# Antibody Fv variants against a cyanobacterial nucleotidyltransferase

The target is a nucleotidyltransferase from Cyanobacteriota.

Target sequence (residues unprefixed): MLRDIESLIDIERASARILRFSRDIEQTELVTNDEKLAAILYQITIIGEATKRLSMEFRQQHPEIPWRSLAGMRDIIVHEYDQVDLDIVWDVIKYEIPQLLRQIEPLLMDSNPNESH

Starting Fv (heavy chain H:, light chain L:, each numbered sequentially): VH: QVQLVESGGGVVRPGRSLRLSCAASGFTLKRPAMNWVRQAPGKGLEWVAYIFIRVDIQYYRDSVKGRFTISRDDSKNTLYLQMNSLRTEDTAVYYCARADYLRNSSGRDSLAMGVWGLGTTVTVSS VL: DIVMTQSPLSLSVTPGEPASISCRSSQSLGLIFLPGSVDWYLQKPGHSPQLLIYLNSTRFSGVPDRFSGSGSGTEYTLKISRVEAEDVGVYYCMQDFFFPDTFGQGTKLEIK

Backbone model:
């Protein structure tokens, strides 16, 4: 549906923002840079909310993508009493977000004919 | 016909700069990712750089980070690799390669490199 | 960086006989949210590389069915059921799950 395309674009945009915010940082900077951490966590929340807006039909067409885990990504990172697991945040920034982009880019090309050949 | 053609290689002394071009035809550079891959004489393939075209985010191998920069000119449908502070170990044939939209029978997607250019040779020597 | 280790580095095969190339990653390919895979490339003498197999086992367009791939975790294999003269070249496995993307060292296949 058209709303599925909008949700995918929101996921892509939030993913790109996370990568731009974290460009050229070391893991130790997450401990000391509260502004970057807050900005990154907010974008992770956006990804989760956008994933929840995807239709069941769309998610069933793409079962290889772990939609449930993406929707709950903030919950994996932020445990009880709003404690943030910085090692998981680092792994998300370094490894999960770049691969998420690789997985969703083809879905946007298929769903947006103005961006195909 | 989908085609990639690299140019801009040559012989330069260490510390100098070169800009490689990768001209695309048969498609527009609106695809999600492009790669630069190099091959030193008698050696294997070495990934150099990756760009997510839609969001303009780049990744580089550590040995070139800070010295090499990917860019593009959409009006010329051309990808560039700016190579600064060249070293003798940068001597190689440089390929650009397009990440294709490849889906298997299960619906799983891949961005493996399905289209490669012919390569352009860079030689860095005194 | 993920090291991709190919074995053997060189093969000499009689035409019509099978060949097998293995590729081992220095850590499991796969992320918390996403499963891992490798791709396989062939570089024929004097040519640019060409894609053979993607997502572990899926043949790229135009690749003969004598080529097959398998694997998971850290162990991946390319098989050629009956080697032909046109299969000569250097075979590379590649991972693209962890930046920087990395190739194996290559396996040179020759005909006896």
């Amino acid at each position: 549906m058209l709303r599925d395309i909008e949700s995918l674009i929101d996921i892509e945009r939030a993913s790109a923002r996370i990568l731009r915010f974290s460009r050229d940082i070391e893991q130790t900077e997450l401990v000391t840079n509260d502004e970057k951490l807050a900005a990154i966590l907010y974008q992770i929340t956006i990804i989760g909310e956008a994933t929840k807006r995807l239709s069941m039909e769309f998610r069933q067409q793409h079962p290889e993508i772990p939609w449930r885990s993406l929707a709950g990504m903030r919950d994996i990172i932020v445990h009880e009493y709003d404690q943030v697991d910085l090692d998981i945040v680092w792994d998300v920034i370094k490894y999960e977000i770049p691969q998420l982009l690789r997985q969703i880019e083809p879905l946007l090309m298929d769903s947006n004919p103005n961006e195909s050949h | 016909q989908v085609q990639l053609v690299e140019s801009g290689g040559g012989v330069v002394r260490p510390g100098r700069s070169l800009r490689l071009s990768c001209a695309a035809s048969g498609f527009t550079l609106k695809r999600p990712a492009m790669n630069w891959v190099r091959q030193a004489p008698g050696k294997g393939l070495e990934w150099v750089a990756y760009i997510f075209i839609r969001v303009d985010i780049q990744y580089y191998r550590d040995s070139v980070k800070g010295r090499f920069t990917i860019s593009r000119d959409d009006s010329k449908n051309t990808l560039y690799l700016q190579m600064n502070s060249l070293r003798t170990e940068d001597t190689a044939v440089y390929y650009c390669a397009r990440a294709d939209y490849l889906r298997n029978s299960s619906g799983r997607d891949s961005l493996a490199m399905g289209v490669w250019g012919l390569g352009t040779t860079v030689t860095v020597s005194s | 960086d993920i090291v991709m280790t190919q074995s053997p580095l060189s093969l000499s095969v009689t035409p019509g006989e099978p060949a097998s190339i293995s590729c081992r990653s220095s850590q499991s390919l796969g992320l918390i949210f996403l499963p891992g895979s490798v791709d396989w490339y062939l570089q024929k003498p004097g040519h640019s590389p060409q894609l053979l197999i993607y997502l572990n086992s899926t043949r790229f367009s135009g690749v003969p069915d004598r080529f097959s791939g398998s694997g998971s975790g850290t162990e991946y294999t390319l098989k050629i059921s009956r080697v032909e003269a046109e299969d000569v070249g250097v075979y590379y496995c590649m991972q693209d799950f962890f930046f920087p993307d990395t190739f194996g060292q290559g396996t040179k296949l020759e005909i006896k």

All structures and outcomes here are computed predictions, and none has been confirmed by experiment.

## Round 1: H:F52->Y

H:F52->Y gives a poorer predicted binder than the starting design. In CDR-H2, H:F52 rests against L101 and R102 of the target. An added hydroxyl may suit this partly nonpolar surface badly, but the variant cannot be placed reliably, so the cause is uncertain.

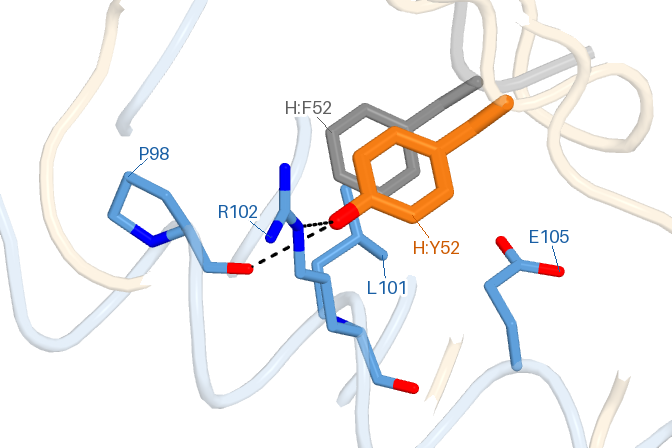
H:F52->Y, with the old side chain gray, the new one orange, and target P98, L101, R102 and E105 blue. Dashes in these pictures mark polar contacts in a single prediction; the text counts only contacts that most of the models share.

## Round 2: L:L31->N

With L:L31->N, predicted affinity decreases sharply. The CDR-L1 leucine lies against Y95, E96 and Q99, whereas the asparagine variant has no dependable binding geometry. A small polar amide probably covers this helical patch less well.

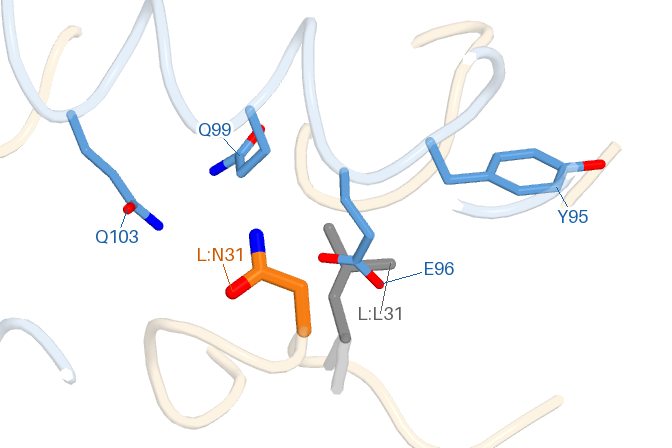
L:L31->N beside target Y95, E96, Q99 and Q103.

## Round 3: H:Y101->F

H:Y101->F leaves predicted affinity about the same and is not kept. Either ring at this CDR-H3 position contacts P106 and M109, suggesting that the hydroxyl adds little in this design.

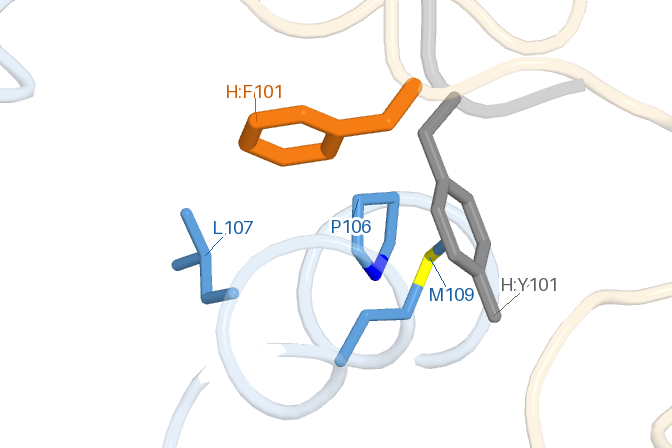
H:Y101->F with target P106, L107 and M109.

## Round 4: H:D109->A

Predicted affinity increases with H:D109->A, and the variant becomes the running best. The CDR-H3 aspartate touches P106 but holds its negative charge close to E64. Alanine sits against E64 directly, so relief of repulsion is the likely benefit. Nearby, H:R103 gains a hydrogen bond to target H62, while H:Y101 leaves M109.

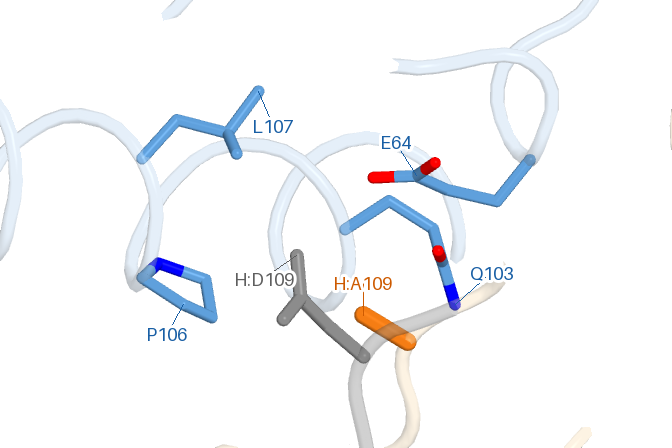
H:D109->A near target E64, Q103, P106 and L107.

## Round 5: H:F52->W and H:R103->K

Together, H:F52->W and H:R103->K make a much poorer predicted binder than the running best. Tryptophan retains the contacts with L101, R102 and E105 and reaches P98, which H:Y59 no longer touches. In CDR-H3, lysine only grazes target H62, giving up arginine's hydrogen bond there and its salt bridge to E64. Crowding by the larger ring, the missing polar bonds, or both could be responsible.

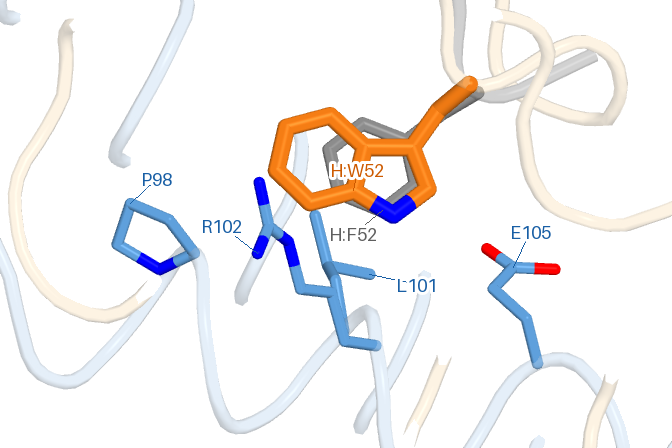
H:F52->W among target P98, L101, R102 and E105.

## Round 6: H:Y50->N and L:D101->E

Predicted affinity decreases when H:Y50->N is paired with L:D101->E. Both original residues hold R102, the CDR-H2 tyrosine by packing and the CDR-L3 aspartate by a salt bridge. Asparagine makes no lasting contact, and glutamate hardly meets R102 despite keeping the charge. The Fv shifts, and H:F52 loses L101 and R102. The fit around R102 appears to depend on side-chain size, though the two effects cannot be separated.

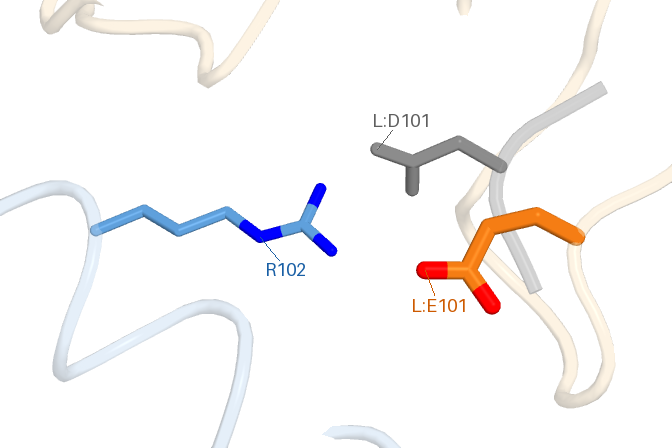
L:D101->E next to target R102.

## Round 7: L:F99->R

L:F99->R causes a large decrease in predicted affinity. The CDR-L3 phenylalanine covers P98 and R102. Arginine gives up that packing and brings a positive charge close to R102, which probably repels it.

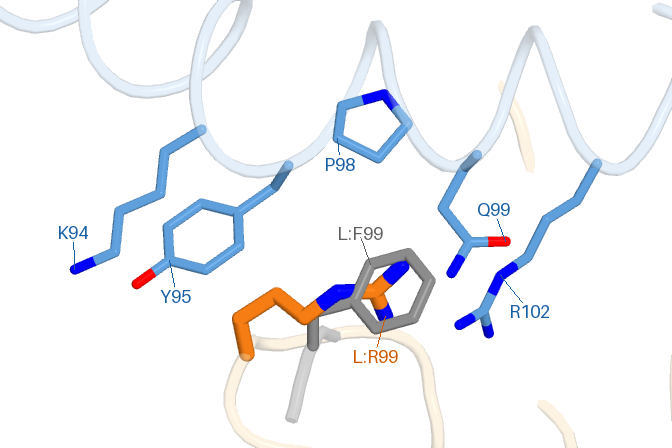
L:F99->R with target K94, Y95, P98, Q99 and R102.

## Round 8: L:L31->H

Predicted affinity is essentially unchanged by L:L31->H, so leucine stays. Histidine loses the contacts with Y95 and Q99 but remains against E96 and hydrogen bonds to it. The backbones of L:D96 and L:F97 also gain hydrogen bonds to Q99. These bonds may compensate for lost packing in a way that asparagine does not.

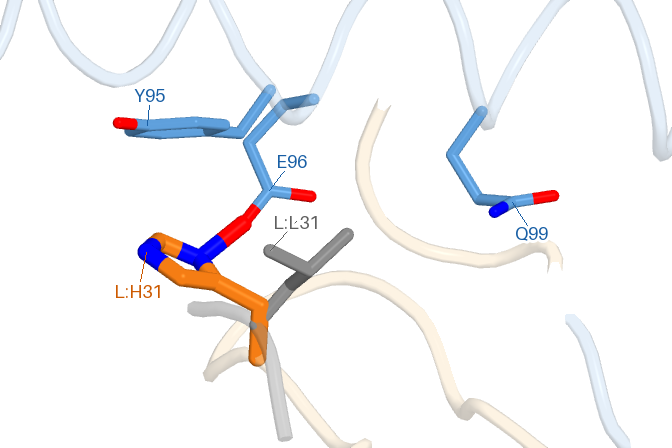
L:L31->H beside target Y95, E96 and Q99.

## Round 9: L:F98->R

The L:F98->R variant is a much better predicted binder and takes over as the running best. Both side chains lean on Y95 from CDR-L3, so the local contact does not explain the gain. Farther away, H:I53 now meets E105, P106 and M109, while a few contacts disappear, including the salt bridge from L:D96 to R102. The benefit may come from how the heavy chain settles.

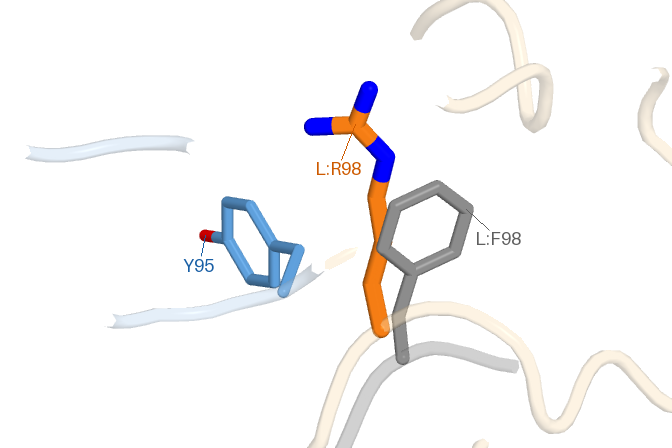
L:F98->R next to target Y95.

## Round 10: L:F99->Q

After L:F99->Q, predicted affinity decreases steeply. Glutamine merely brushes K94, Y95 and R102, where phenylalanine lies against P98 and R102. Since both a neutral and a positive replacement fare badly, losing the nonpolar ring seems costly in itself.

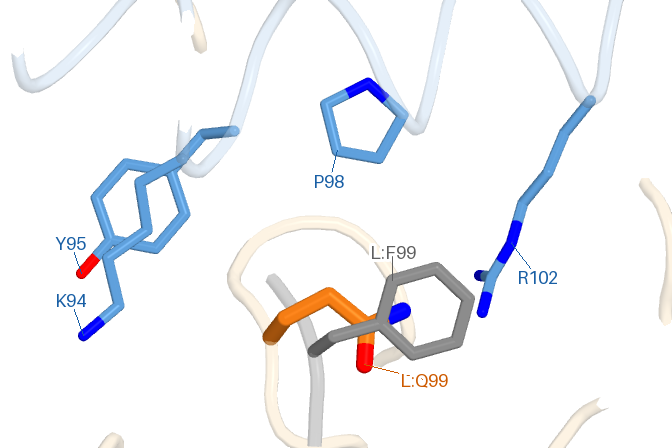
L:F99->Q among target K94, Y95, P98 and R102.

## Round 11: H:R54->K

H:R54->K yields a poorer predicted binder. The CDR-H2 arginine forms a salt bridge with E12, makes a backbone hydrogen bond to E105 and lies along L108 and M109. Lysine only skims E12 and E105, and both H:F52 and H:I53 lose E105. New salt bridges from H:R31 to E12 and E105 do not make up the difference. The site seems to favor arginine's broad guanidinium group over charge alone.

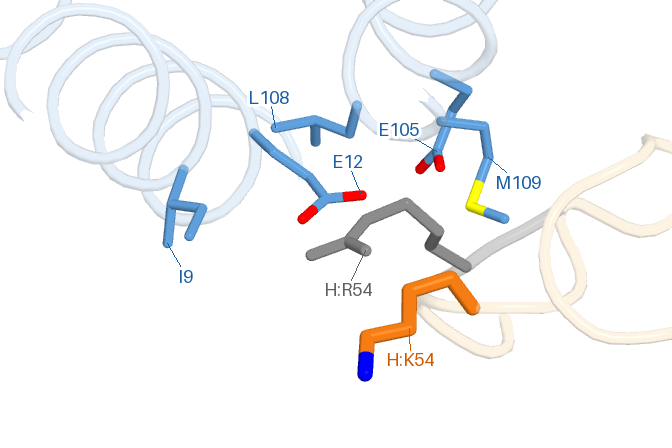
H:R54->K with target I9, E12, E105, L108 and M109.

## Round 12: L:D96->Y

With L:D96->Y, predicted affinity holds roughly level, and the running best stands. The CDR-L3 tyrosine adds packing against Q99 and R102 to no evident advantage. Both residues make a backbone hydrogen bond to R102, which may explain the tolerance.

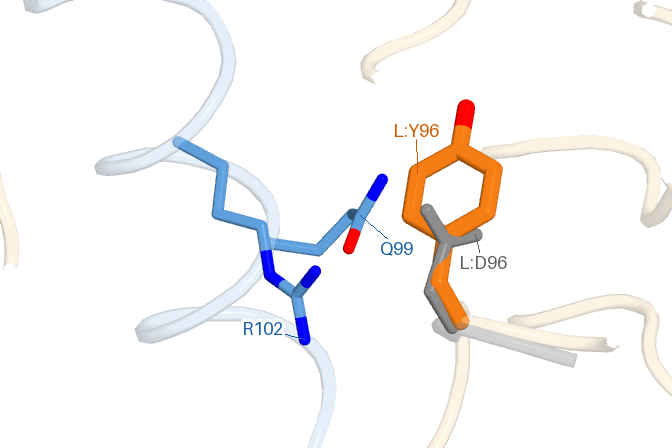
L:D96->Y near target Q99 and R102.

## Round 13: L:F33->Y

Predicted affinity decreases with L:F33->Y. The CDR-L1 phenylalanine nestles among P66, S69, M73 and E96, but tyrosine keeps only P66 and S69. H:I53 also loses E105 and P106. The hydroxyl may be hard to accommodate near the nonpolar M73.

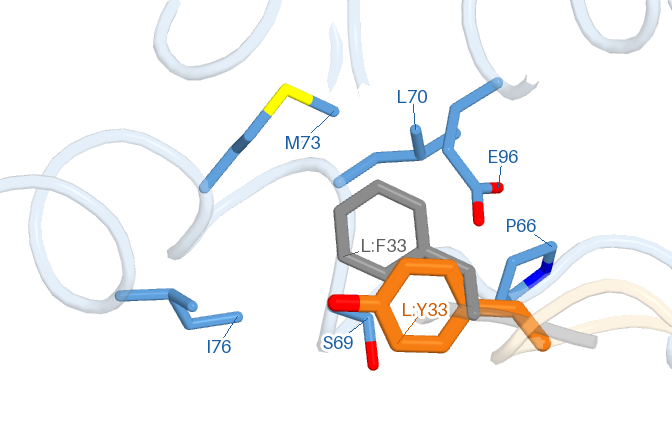
L:F33->Y among target P66, S69, M73 and E96.

## Round 14: H:Y59->D and L:F33->Y

Combining H:Y59->D with L:F33->Y produces a far poorer predicted binder. In the running best, H:Y59 of CDR-H2 covers P98 and L:F33 occupies the patch around M73. The variant has no reliable placement from which to read contacts. The loss exceeds that of L:F33->Y alone, suggesting a further cost of replacing a ring with a short acid beside P98.

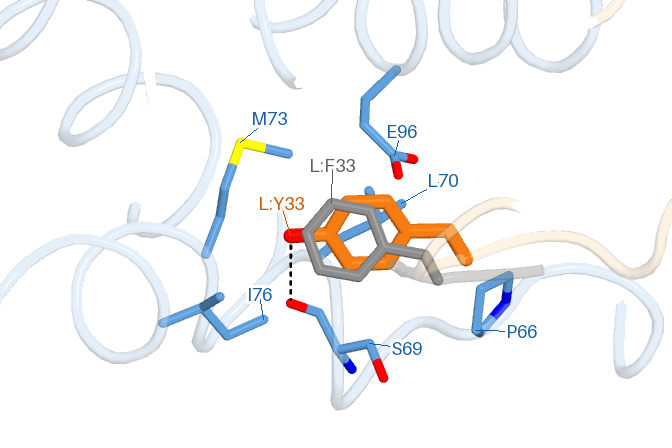
L:F33->Y with target P66, S69, L70, M73, I76 and E96.

## Round 15: L:R98->Y

L:R98->Y makes the Fv a much poorer predicted binder. Tyrosine touches Y95 just as arginine does, yet H:F52 and H:I53 lose their hold on E105. Arginine thus outperforms both aromatic residues here, possibly through an indirect effect on CDR-H2.

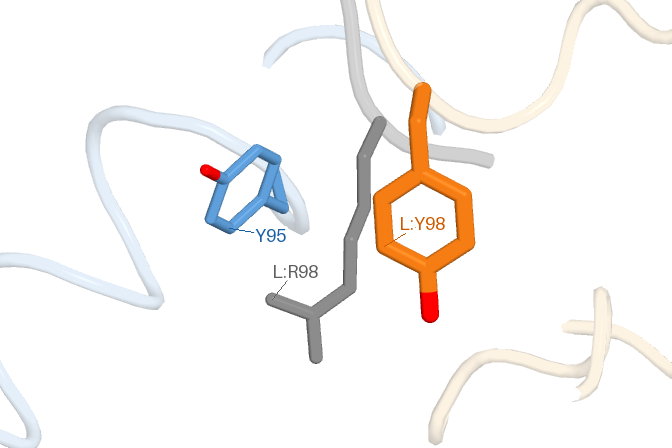
L:R98->Y beside target Y95.

## Round 16: H:P32->Y and L:L34->F

With H:P32->Y and L:L34->F, predicted affinity increases, and both mutations are kept. Neither residue at the CDR-H1 position makes a persistent target contact. In CDR-L1, leucine touches only P66, whereas phenylalanine also reaches Q99, L100 and Q103. H:A109 gains a backbone hydrogen bond to Q103, and L:F97 meets Q99. Fuller packing by L:F34 is a plausible cause, but an effect of H:Y32 on loop shape cannot be excluded.

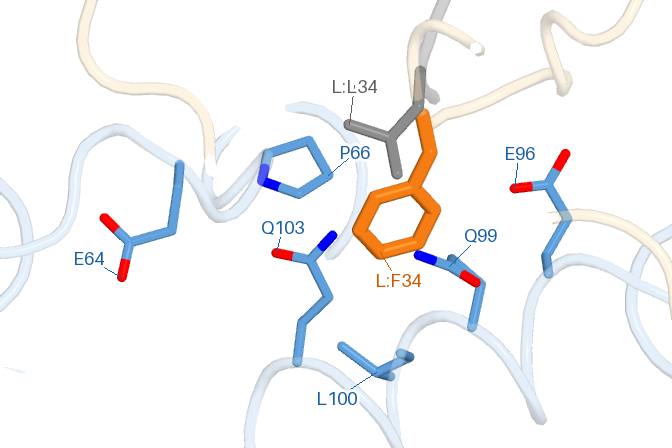
L:L34->F among target P66, Q99, L100 and Q103.

## Final design: H:P32->Y, H:D109->A, L:L34->F and L:F98->R

The overall best carries these four mutations. It is a much better predicted binder than the starting design, and its interface is modelled with confidence.

Final sequence: VH: QVQLVESGGGVVRPGRSLRLSCAASGFTLKRYAMNWVRQAPGKGLEWVAYIFIRVDIQYYRDSVKGRFTISRDDSKNTLYLQMNSLRTEDTAVYYCARADYLRNSSGRASLAMGVWGLGTTVTVSS VL: DIVMTQSPLSLSVTPGEPASISCRSSQSLGLIFFPGSVDWYLQKPGHSPQLLIYLNSTRFSGVPDRFSGSGSGTEYTLKISRVEAEDVGVYYCMQDFRFPDTFGQGTKLEIK

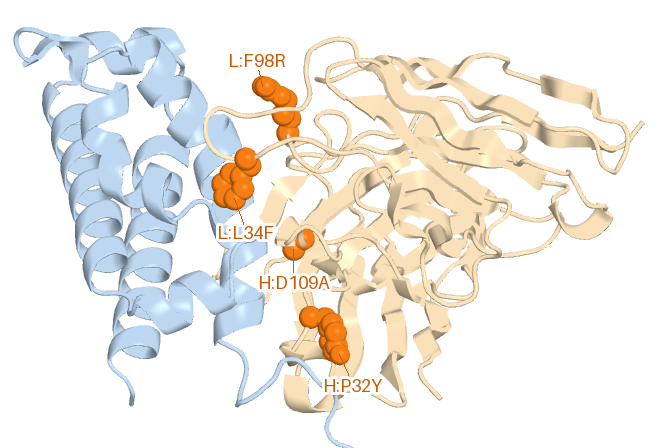
The whole final complex, with the target pale blue, the binder pale orange and side chains that differ from the start as orange spheres.

## What the target wants from a binder

The predictions favor aromatic packing around P98, L101 and R102, supplied by H:Y50, H:F52, H:Y59 and L:F99, with the short acid L:D101 pairing with R102. They favor arginine at H:54, between E12 and E105, and at L:98, beside Y95. In CDR-L1, the preferred design has phenylalanine at L:33 and L:34, although the latter is tested only in a pair, and either leucine or histidine serves at L:31. Near E64, a small neutral residue suits H:109, while H:R103 supplies a complementary charge.

The same predictions argue against an acid beside E64, a positive or polar replacement for L:F99, asparagine at L:31 and an aromatic ring at L:98. Even conservative changes, such as a hydroxyl on H:F52 or L:F33 or lysine for H:R54, decrease predicted affinity.